The target is a C1q domain-containing protein from Pteriomorphia.

Target sequence: MSKSITNPSIGRRLIFDVVKTNQGGGYNSHTGVFTCPKTGIYVFVWVLRLYSAHHSTELMINNSVYGSIYLNNVNRDSSISSTVVAHVSEGDSIYVRIHSSYKGSGLLISDKHGRPAFSGWLLN

Starting minibinder: MSPEERERIKAEFLEQALEMSDMMPEEQQEEYMRLVAEFLRAIDENPDAAKRPGAGGSSSSPPYFFYFQQKQ

A model of the two together, with the target as the first chain:
């Protein structure tokens, strides 16, 4: 995530646009969507950093929620993460979004001291 | 895949995994690092994972992994 987001709206897809590795070519840094290149069991992990904020995020596989994280902090700068292990079929879409119905508040931080990240790999 | 290429891929993955782990709360690191170790072991157990481009084997493809960050 290349910059902090002030008070993102419900359902907003988070775009992790700084590409470190894209082995297999599944992630599109314009859309923030990982399109599964090969059917199998995957691990997905995302980390968020919040300052004096409360937000809920969801890991989506197509139209289904497979995991979520929630952080509420006051006068604090802290991170939270979640890990999802799931079977994913070739062509499935995987992405992280702000919860579809929980209106949060406050800053999602990204800077040189800590950048929100999204990572995954095929276990097999 | 050559032993040299396998070690390069493992080192790249581990470097990125440690960076990701440093971003997590400590209580969440253990489960994450266990899955990281499982992936590294799988790479060692499948030394022929790399194949010719276009061969198309499911178990013979290079390891699939990705790591993305949000810009400042």
């Amino acid at each position: 995530m290349s910059k902090s987001i002030t008070n993102p709206s419900i359902g907003r897809r988070l775009i992790f646009d700084v590409v470190k590795t894209n082995q297999g070519g599944g992630y599109n840094s314009h859309t923030g969507v990982f399109t599964c290149p090969k059917t199998g069991i995957y691990v997905f992990v995302w980390v968020l950093r919040l300052y004096s904020a409360h937000h809920s995020t969801e890991l989506m596989i197509n139209n289904s929620v497979y995991g979520s994280i929630y952080l509420n902090n006051v006068n604090r700068d802290s991170s939270i993460s979640s890990t999802v292990v799931a079977h994913v079929s070739e062509g499935d879409s995987i992405y992280v979004r702000i919860h579809s119905s929980y209106k949060g508040s406050g800053l999602l931080i990204s800077d040189k001291h800590g950048r929100p990240a999204f990572s995954g790999w095929l276990l097999n | 895949m050559s032993p040299e290429e396998r070690e390069r891929i493992k080192a790249e993955f581990l470097e990125q995994a440690l960076e990701m782990s440093d971003m997590m709360p400590e209580e969440q690191q253990e489960e994450y690092m266990r899955l990281v170790a499982e992936f590294l072991r799988a790479i060692d157990e499948n030394p022929d994972a790399a194949k010719r481009p276009g061969a198309g084997g499911s178990s013979s493809s290079p390891p699939y992994f990705f790591y993305f960050q949000q810009k400042q």

Every structure and outcome here comes from computer prediction, with nothing measured in an assay.

## Candidate 1: M24L and Y64F

Q: In the binder's loops, M24 touches target S81, while Y64 rests against target G24, P37, K38 and L122. What do M24L and Y64F do to the complex's strength?

A: They are predicted to weaken it, so the starting design remains the incumbent, the best so far. No reliable pose emerges to show whether leucine's branching or the missing hydroxyl matters.

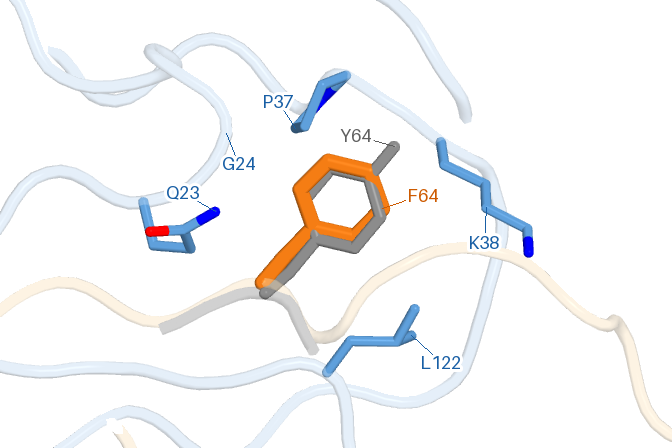
Y64F near target P37, K38 and L122, with the old side chain gray, the new one orange and target residues blue. These views use one predicted model apiece and draw its polar contacts as dashes; a bond that most other predictions lack is treated as absent in the text.

## Candidate 2: Q28V and Y32I

Q: On the binder's second helix, Q28 hydrogen-bonds to target S81, and Y32 touches target V45 and W121. Would Q28V with Y32I bind more strongly or more weakly?

A: Far more weakly, the prediction says. The pose is uncertain, but both replacements are shorter, lack polar groups and are less suited to helices, any of which could hurt.

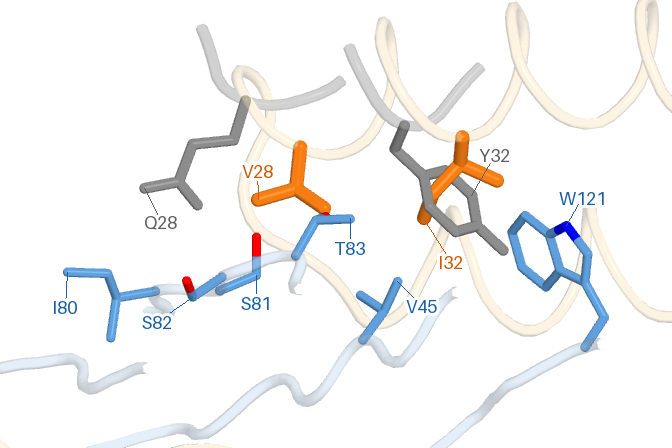
Q28V and Y32I overlaid on the incumbent's pose, near target V45, S81 and W121.

## Candidate 3: M20D and K71D

Q: Binder M20, on the first helix, contacts target V45, W46, V47, A117 and S119. The tail's K71 touches target S2 and V18. Claim: M20D with K71D binds better. Agree or disagree?

A: Disagree; predicted binding is far worse, with no dependable pose. Placing charge against a hydrophobic patch is a plausible cause, though K71D may contribute.

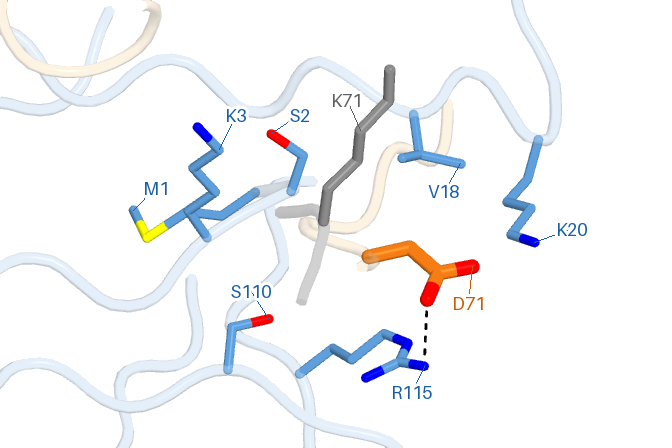
K71D near target S2, V18 and S110.

## Candidate 4: Q72M

Q: The binder's last residue, Q72, touches target D111 and hydrogen-bonds to target R115. Would Q72M make the binder better?

A: Probably not; predicted binding looks unchanged, and the incumbent stays. Methionine touches both neighbors without the R115 hydrogen bond, suggesting that bond is dispensable.

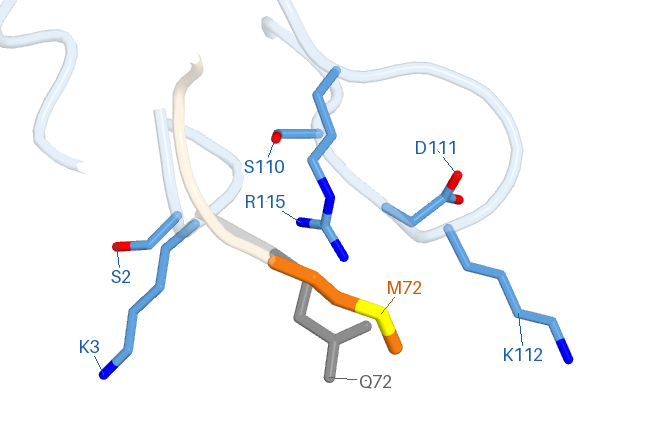
Q72M beside target D111 and R115.

## Candidate 5: Q69R

Q: On the binder's strand, Q69 makes backbone hydrogen bonds with target M1, D17 and V18 and touches R115. What is the expected outcome of Q69R?

A: Probably unchanged binding, so it is not kept. Arginine adds packing on target V18, K20 and A117, perhaps offset by lost hydrogen bonds and K20's nearby positive charge.

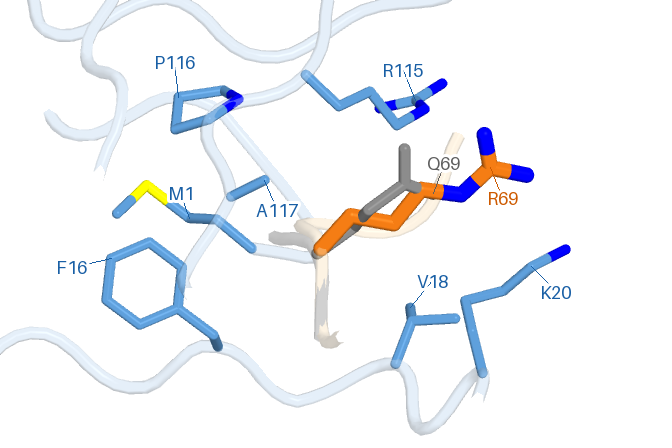
Q69R among target V18, K20 and R115.

## Candidate 6: M24L and Y32L

Q: Binder M24 meets target S81, and binder Y32 meets target V45 and W121. Does combining M24L with Y32L tend to improve or spoil binding?

A: It tends to spoil predicted binding, and the pose is unresolved. Both positions appeared in earlier losing pairs, but neither is tested alone.

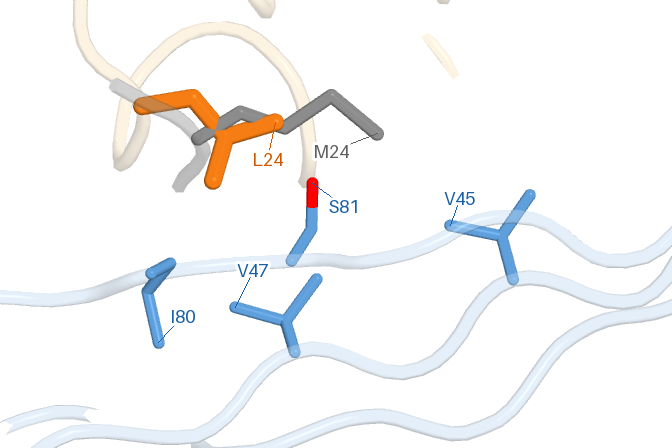
M24L near target V45, V47 and S81.

## Candidate 7: F13V and Q28V

Q: Binder F13, on the first helix, leans on target W121, while binder Q28 hydrogen-bonds to target S81. What do F13V and Q28V do to the complex's strength?

A: They weaken it in the model. Lost aromatic packing or lost hydrogen bonds could be responsible, but there is no trustworthy pose to check.

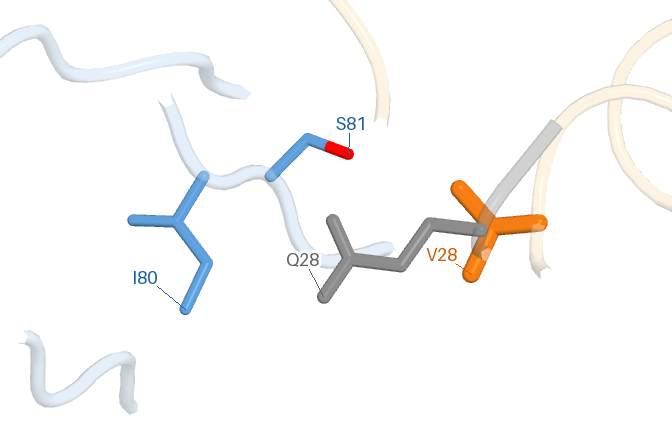
Q28V beside target I80 and S81.

## Candidate 8: F13M and Q72H

Q: Binder F13 touches target W121, and binder Q72 touches target D111 and R115. Would F13M with Q72H be a stronger or weaker candidate?

A: Weaker, it seems from the prediction, and its placement is uncertain. Since position 72 tolerated methionine, suspicion falls on the lost phenyl ring, although histidine may behave differently.

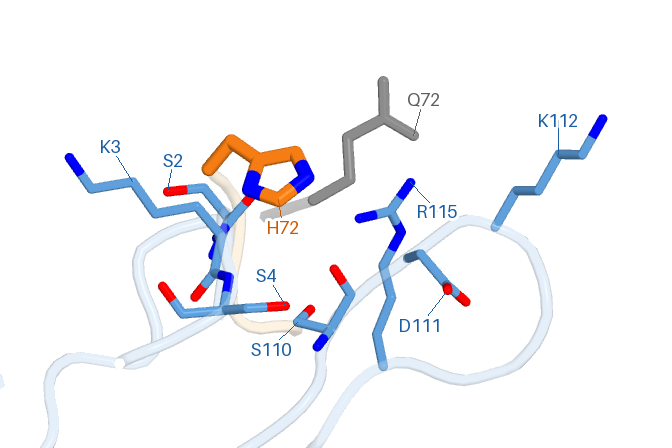
Q72H overlaid on the incumbent's pose, near target D111 and R115.

## Candidate 9: Q69M

Q: Binder Q69 pairs with the target's backbone and touches its R115. Claim: Q69M binds better than the incumbent. Agree or disagree?

A: Disagree; it is predicted to be about equal and is not kept. Methionine touches target K20 and R115, and the added packing may balance several lost hydrogen bonds.

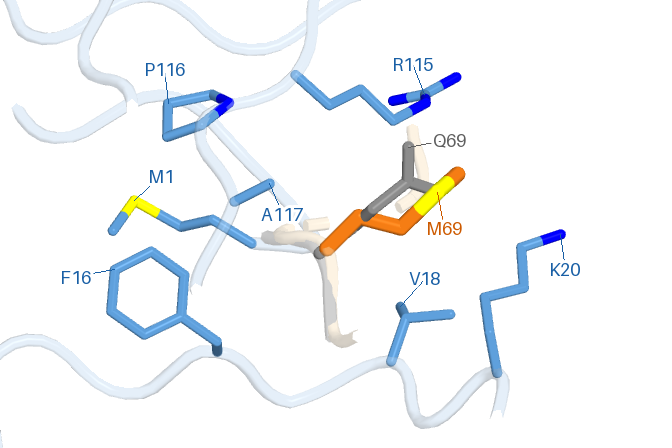
Q69M near target V18, K20 and R115.

## Candidate 10: V36F

Q: Binder V36, on the second helix, sits against target W121. Would V36F make the binder better?

A: Probably, yes: predicted binding improves greatly, making this the incumbent. Phenylalanine also meets W121, and its ring likely covers the tryptophan more fully. Binder F13 meanwhile trades target W121 for Q23, and binder Q16 gains a hydrogen bond to target K20's backbone.

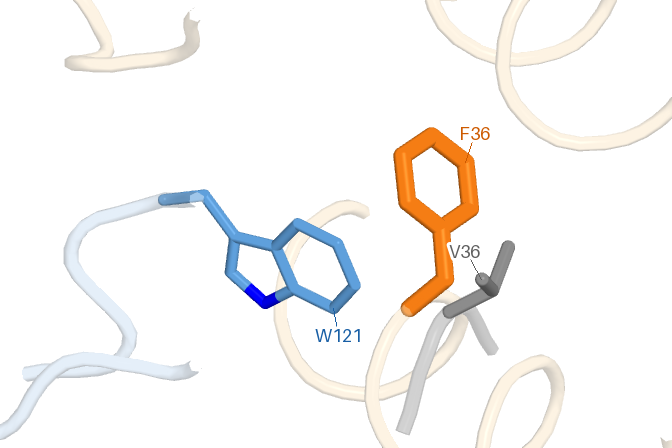
V36F against target W121.

## Candidate 11: F13M

Q: Binder F13 now rests on target Q23. What is the expected outcome of F13M alone?

A: Probably diminished binding. Methionine finds no steady target contact, suggesting that the rigid ring holds this surface better than a flexible chain.

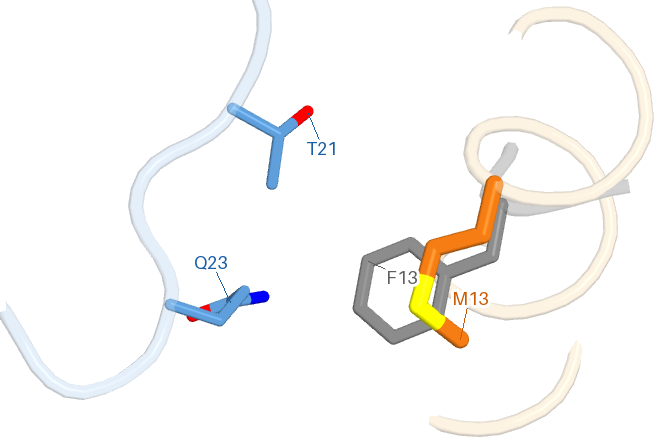
F13M near target T21 and Q23.

## Candidate 12: Q28E and K71R

Q: Binder Q28 hydrogen-bonds to target S81, while binder K71 pairs with the target's first three residues and touches its V18. Do Q28E and K71R tend to improve or spoil binding?

A: They tend to improve predicted binding, and both join the incumbent. Glutamate only grazes target S81 and S82, while arginine forms a salt bridge with target D17. That bridge is a plausible contributor, but neither mutation is isolated.

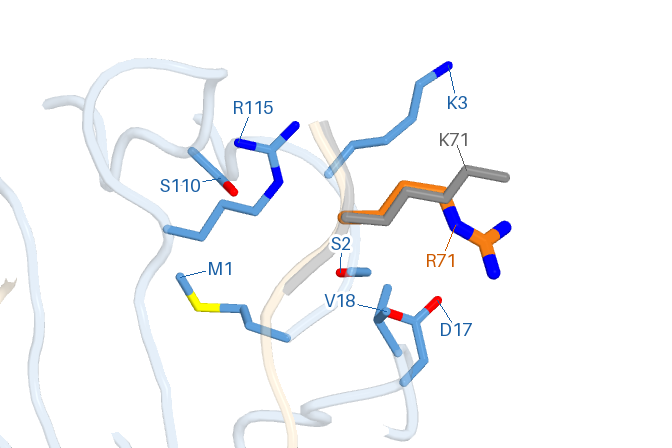
K71R near target D17, V18 and S110.

## Candidate 13: Y67L

Q: On the binder's strand, Y67 makes backbone bonds with target K20 and T21 and lies against K20 and S119. What does Y67L do to the complex's strength?

A: It sharply weakens the modelled complex. Leucine retains those contacts, so they don't explain the drop. Tyrosine's flat ring or greater preference for strands may matter.

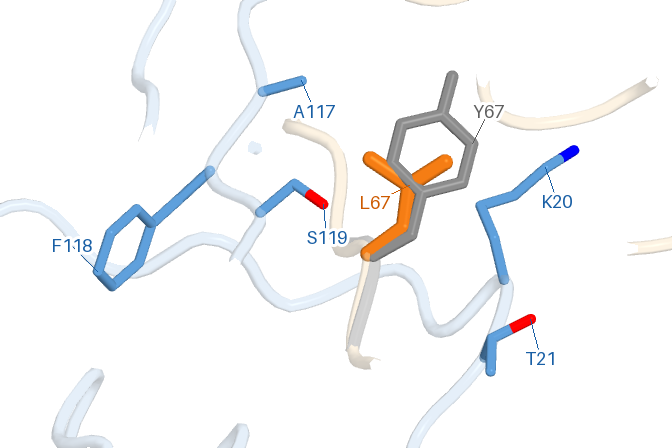
Y67L beside target K20, T21 and S119.

## Candidate 14: E38V and Q70A

Q: Binder E38, on the second helix, brushes target L123. The tail's Q70 touches target M1, S2, S110 and P116. Would E38V with Q70A be a stronger or weaker candidate?

A: Stronger, by prediction, and both carry forward. Valine settles against target L123, while alanine keeps target M1 and P116 and gains a backbone bond to R115. A better hydrophobic match, a less crowded tail or both could explain it.

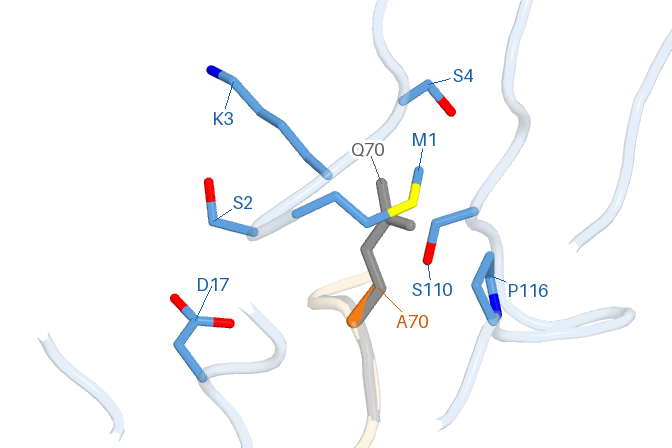
Q70A near target M1, S110 and P116.

## Candidate 15: Q69Y

Q: Binder Q69 now pairs with target D17 and V18 and touches K20 and R115. Claim: Q69Y beats the incumbent. Agree or disagree?

A: Disagree; computed binding is far worse. Tyrosine adds packing on target V18 and A117 but loses the D17 backbone bond. Arginine and methionine lost that bond harmlessly earlier, so the rigid ring may instead disturb the binder's first helix, where F13, Q16 and M23 lose contacts.

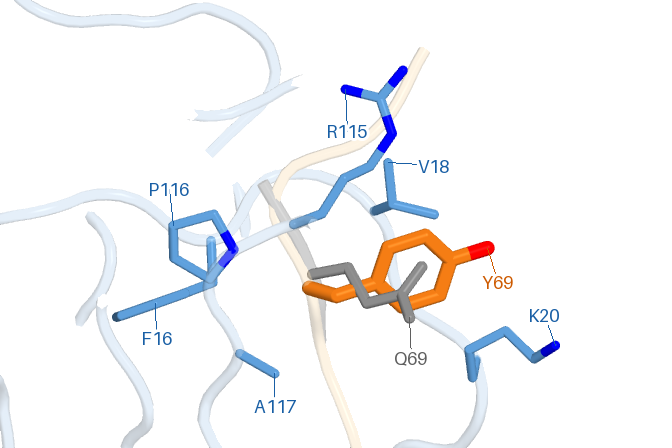
Q69Y among target V18, K20, R115 and A117.

## Candidate 16: Q69R and R71K

Q: Binder Q69 lies against target K20 and R115, and binder R71 forms a salt bridge with target D17. What is the expected outcome of Q69R with R71K?

A: Probably much diminished binding. The bridge disappears, and binder R69 sits near the positive charges of target K20 and R115. Q69R was neutral earlier, which points toward the lost bridge, though repulsion may cost more in this incumbent.

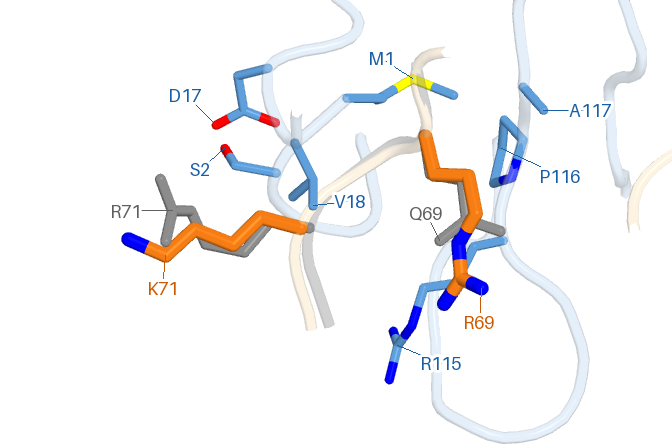
Q69R and R71K near target D17, V18 and R115.

## Candidate 17: M20L

Q: Binder M20 covers target V45, W46, V47 and A117. Does M20L tend to improve or spoil binding?

A: It seems to do neither in the model, so the incumbent stays. Leucine keeps all but W46, and binder E19 gains a salt bridge to target K20. Either hydrophobic side chain appears to fit.

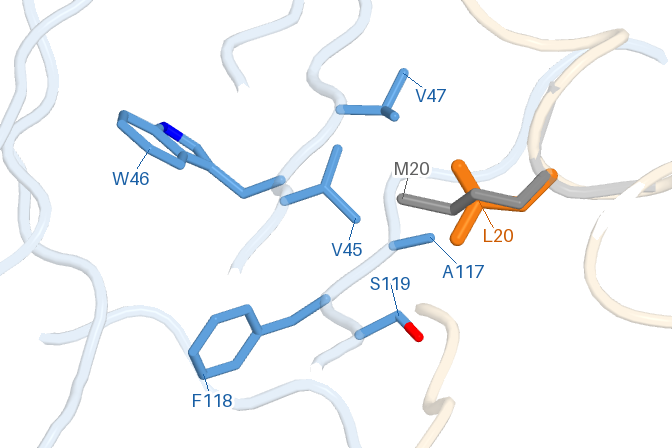
M20L against target V45, V47 and A117.

## What this target wants

The best design is candidate 14, which carries Q28E, V36F, E38V, Q70A and K71R and is predicted to bind far better than the start.

Final sequence: MSPEERERIKAEFLEQALEMSDMMPEEEQEEYMRLFAVFLRAIDENPDAAKRPGAGGSSSSPPYFFYFQARQ

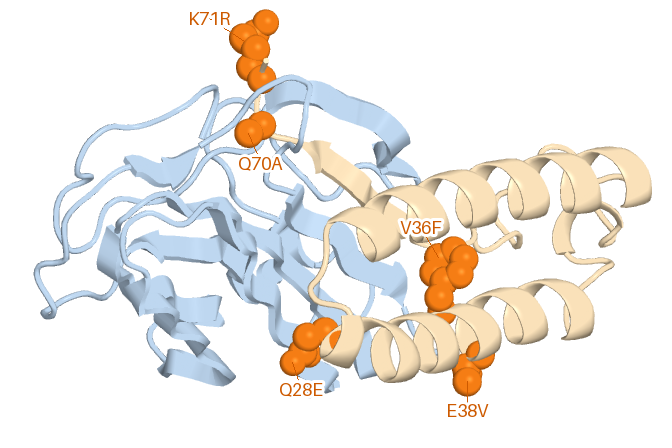
The final complex, with the target pale blue, the binder pale orange and side chains changed from the start as orange spheres.

The predictions favor a binder strand, residues 65 to 69, that pairs with the target's backbone and presents aromatic side chains. Binder F66 and F68 reach hydrophobic target residues, though neither was mutated, and Y67 fares much better than leucine. Glutamine suits position 69, where flexible replacements were tolerated in the starting design.

On the binder's helices, the predictions favor phenylalanine at 36, the clearest single gain, joining Y32 and F39 around target W121. They also favor phenylalanine at 13 and methionine or leucine at 20. Paired mutations support, less directly, valine at 38 against target L123, alanine at 70 and arginine at 71 beside target D17.

The binder changes to avoid are removing the rings at 13 or 67 and putting tyrosine at 69. Aspartate at 20 or 71, leucine at 24, valine at 28 and branched aliphatic residues at 32 also look unfavorable, though each was tried only as part of a pair.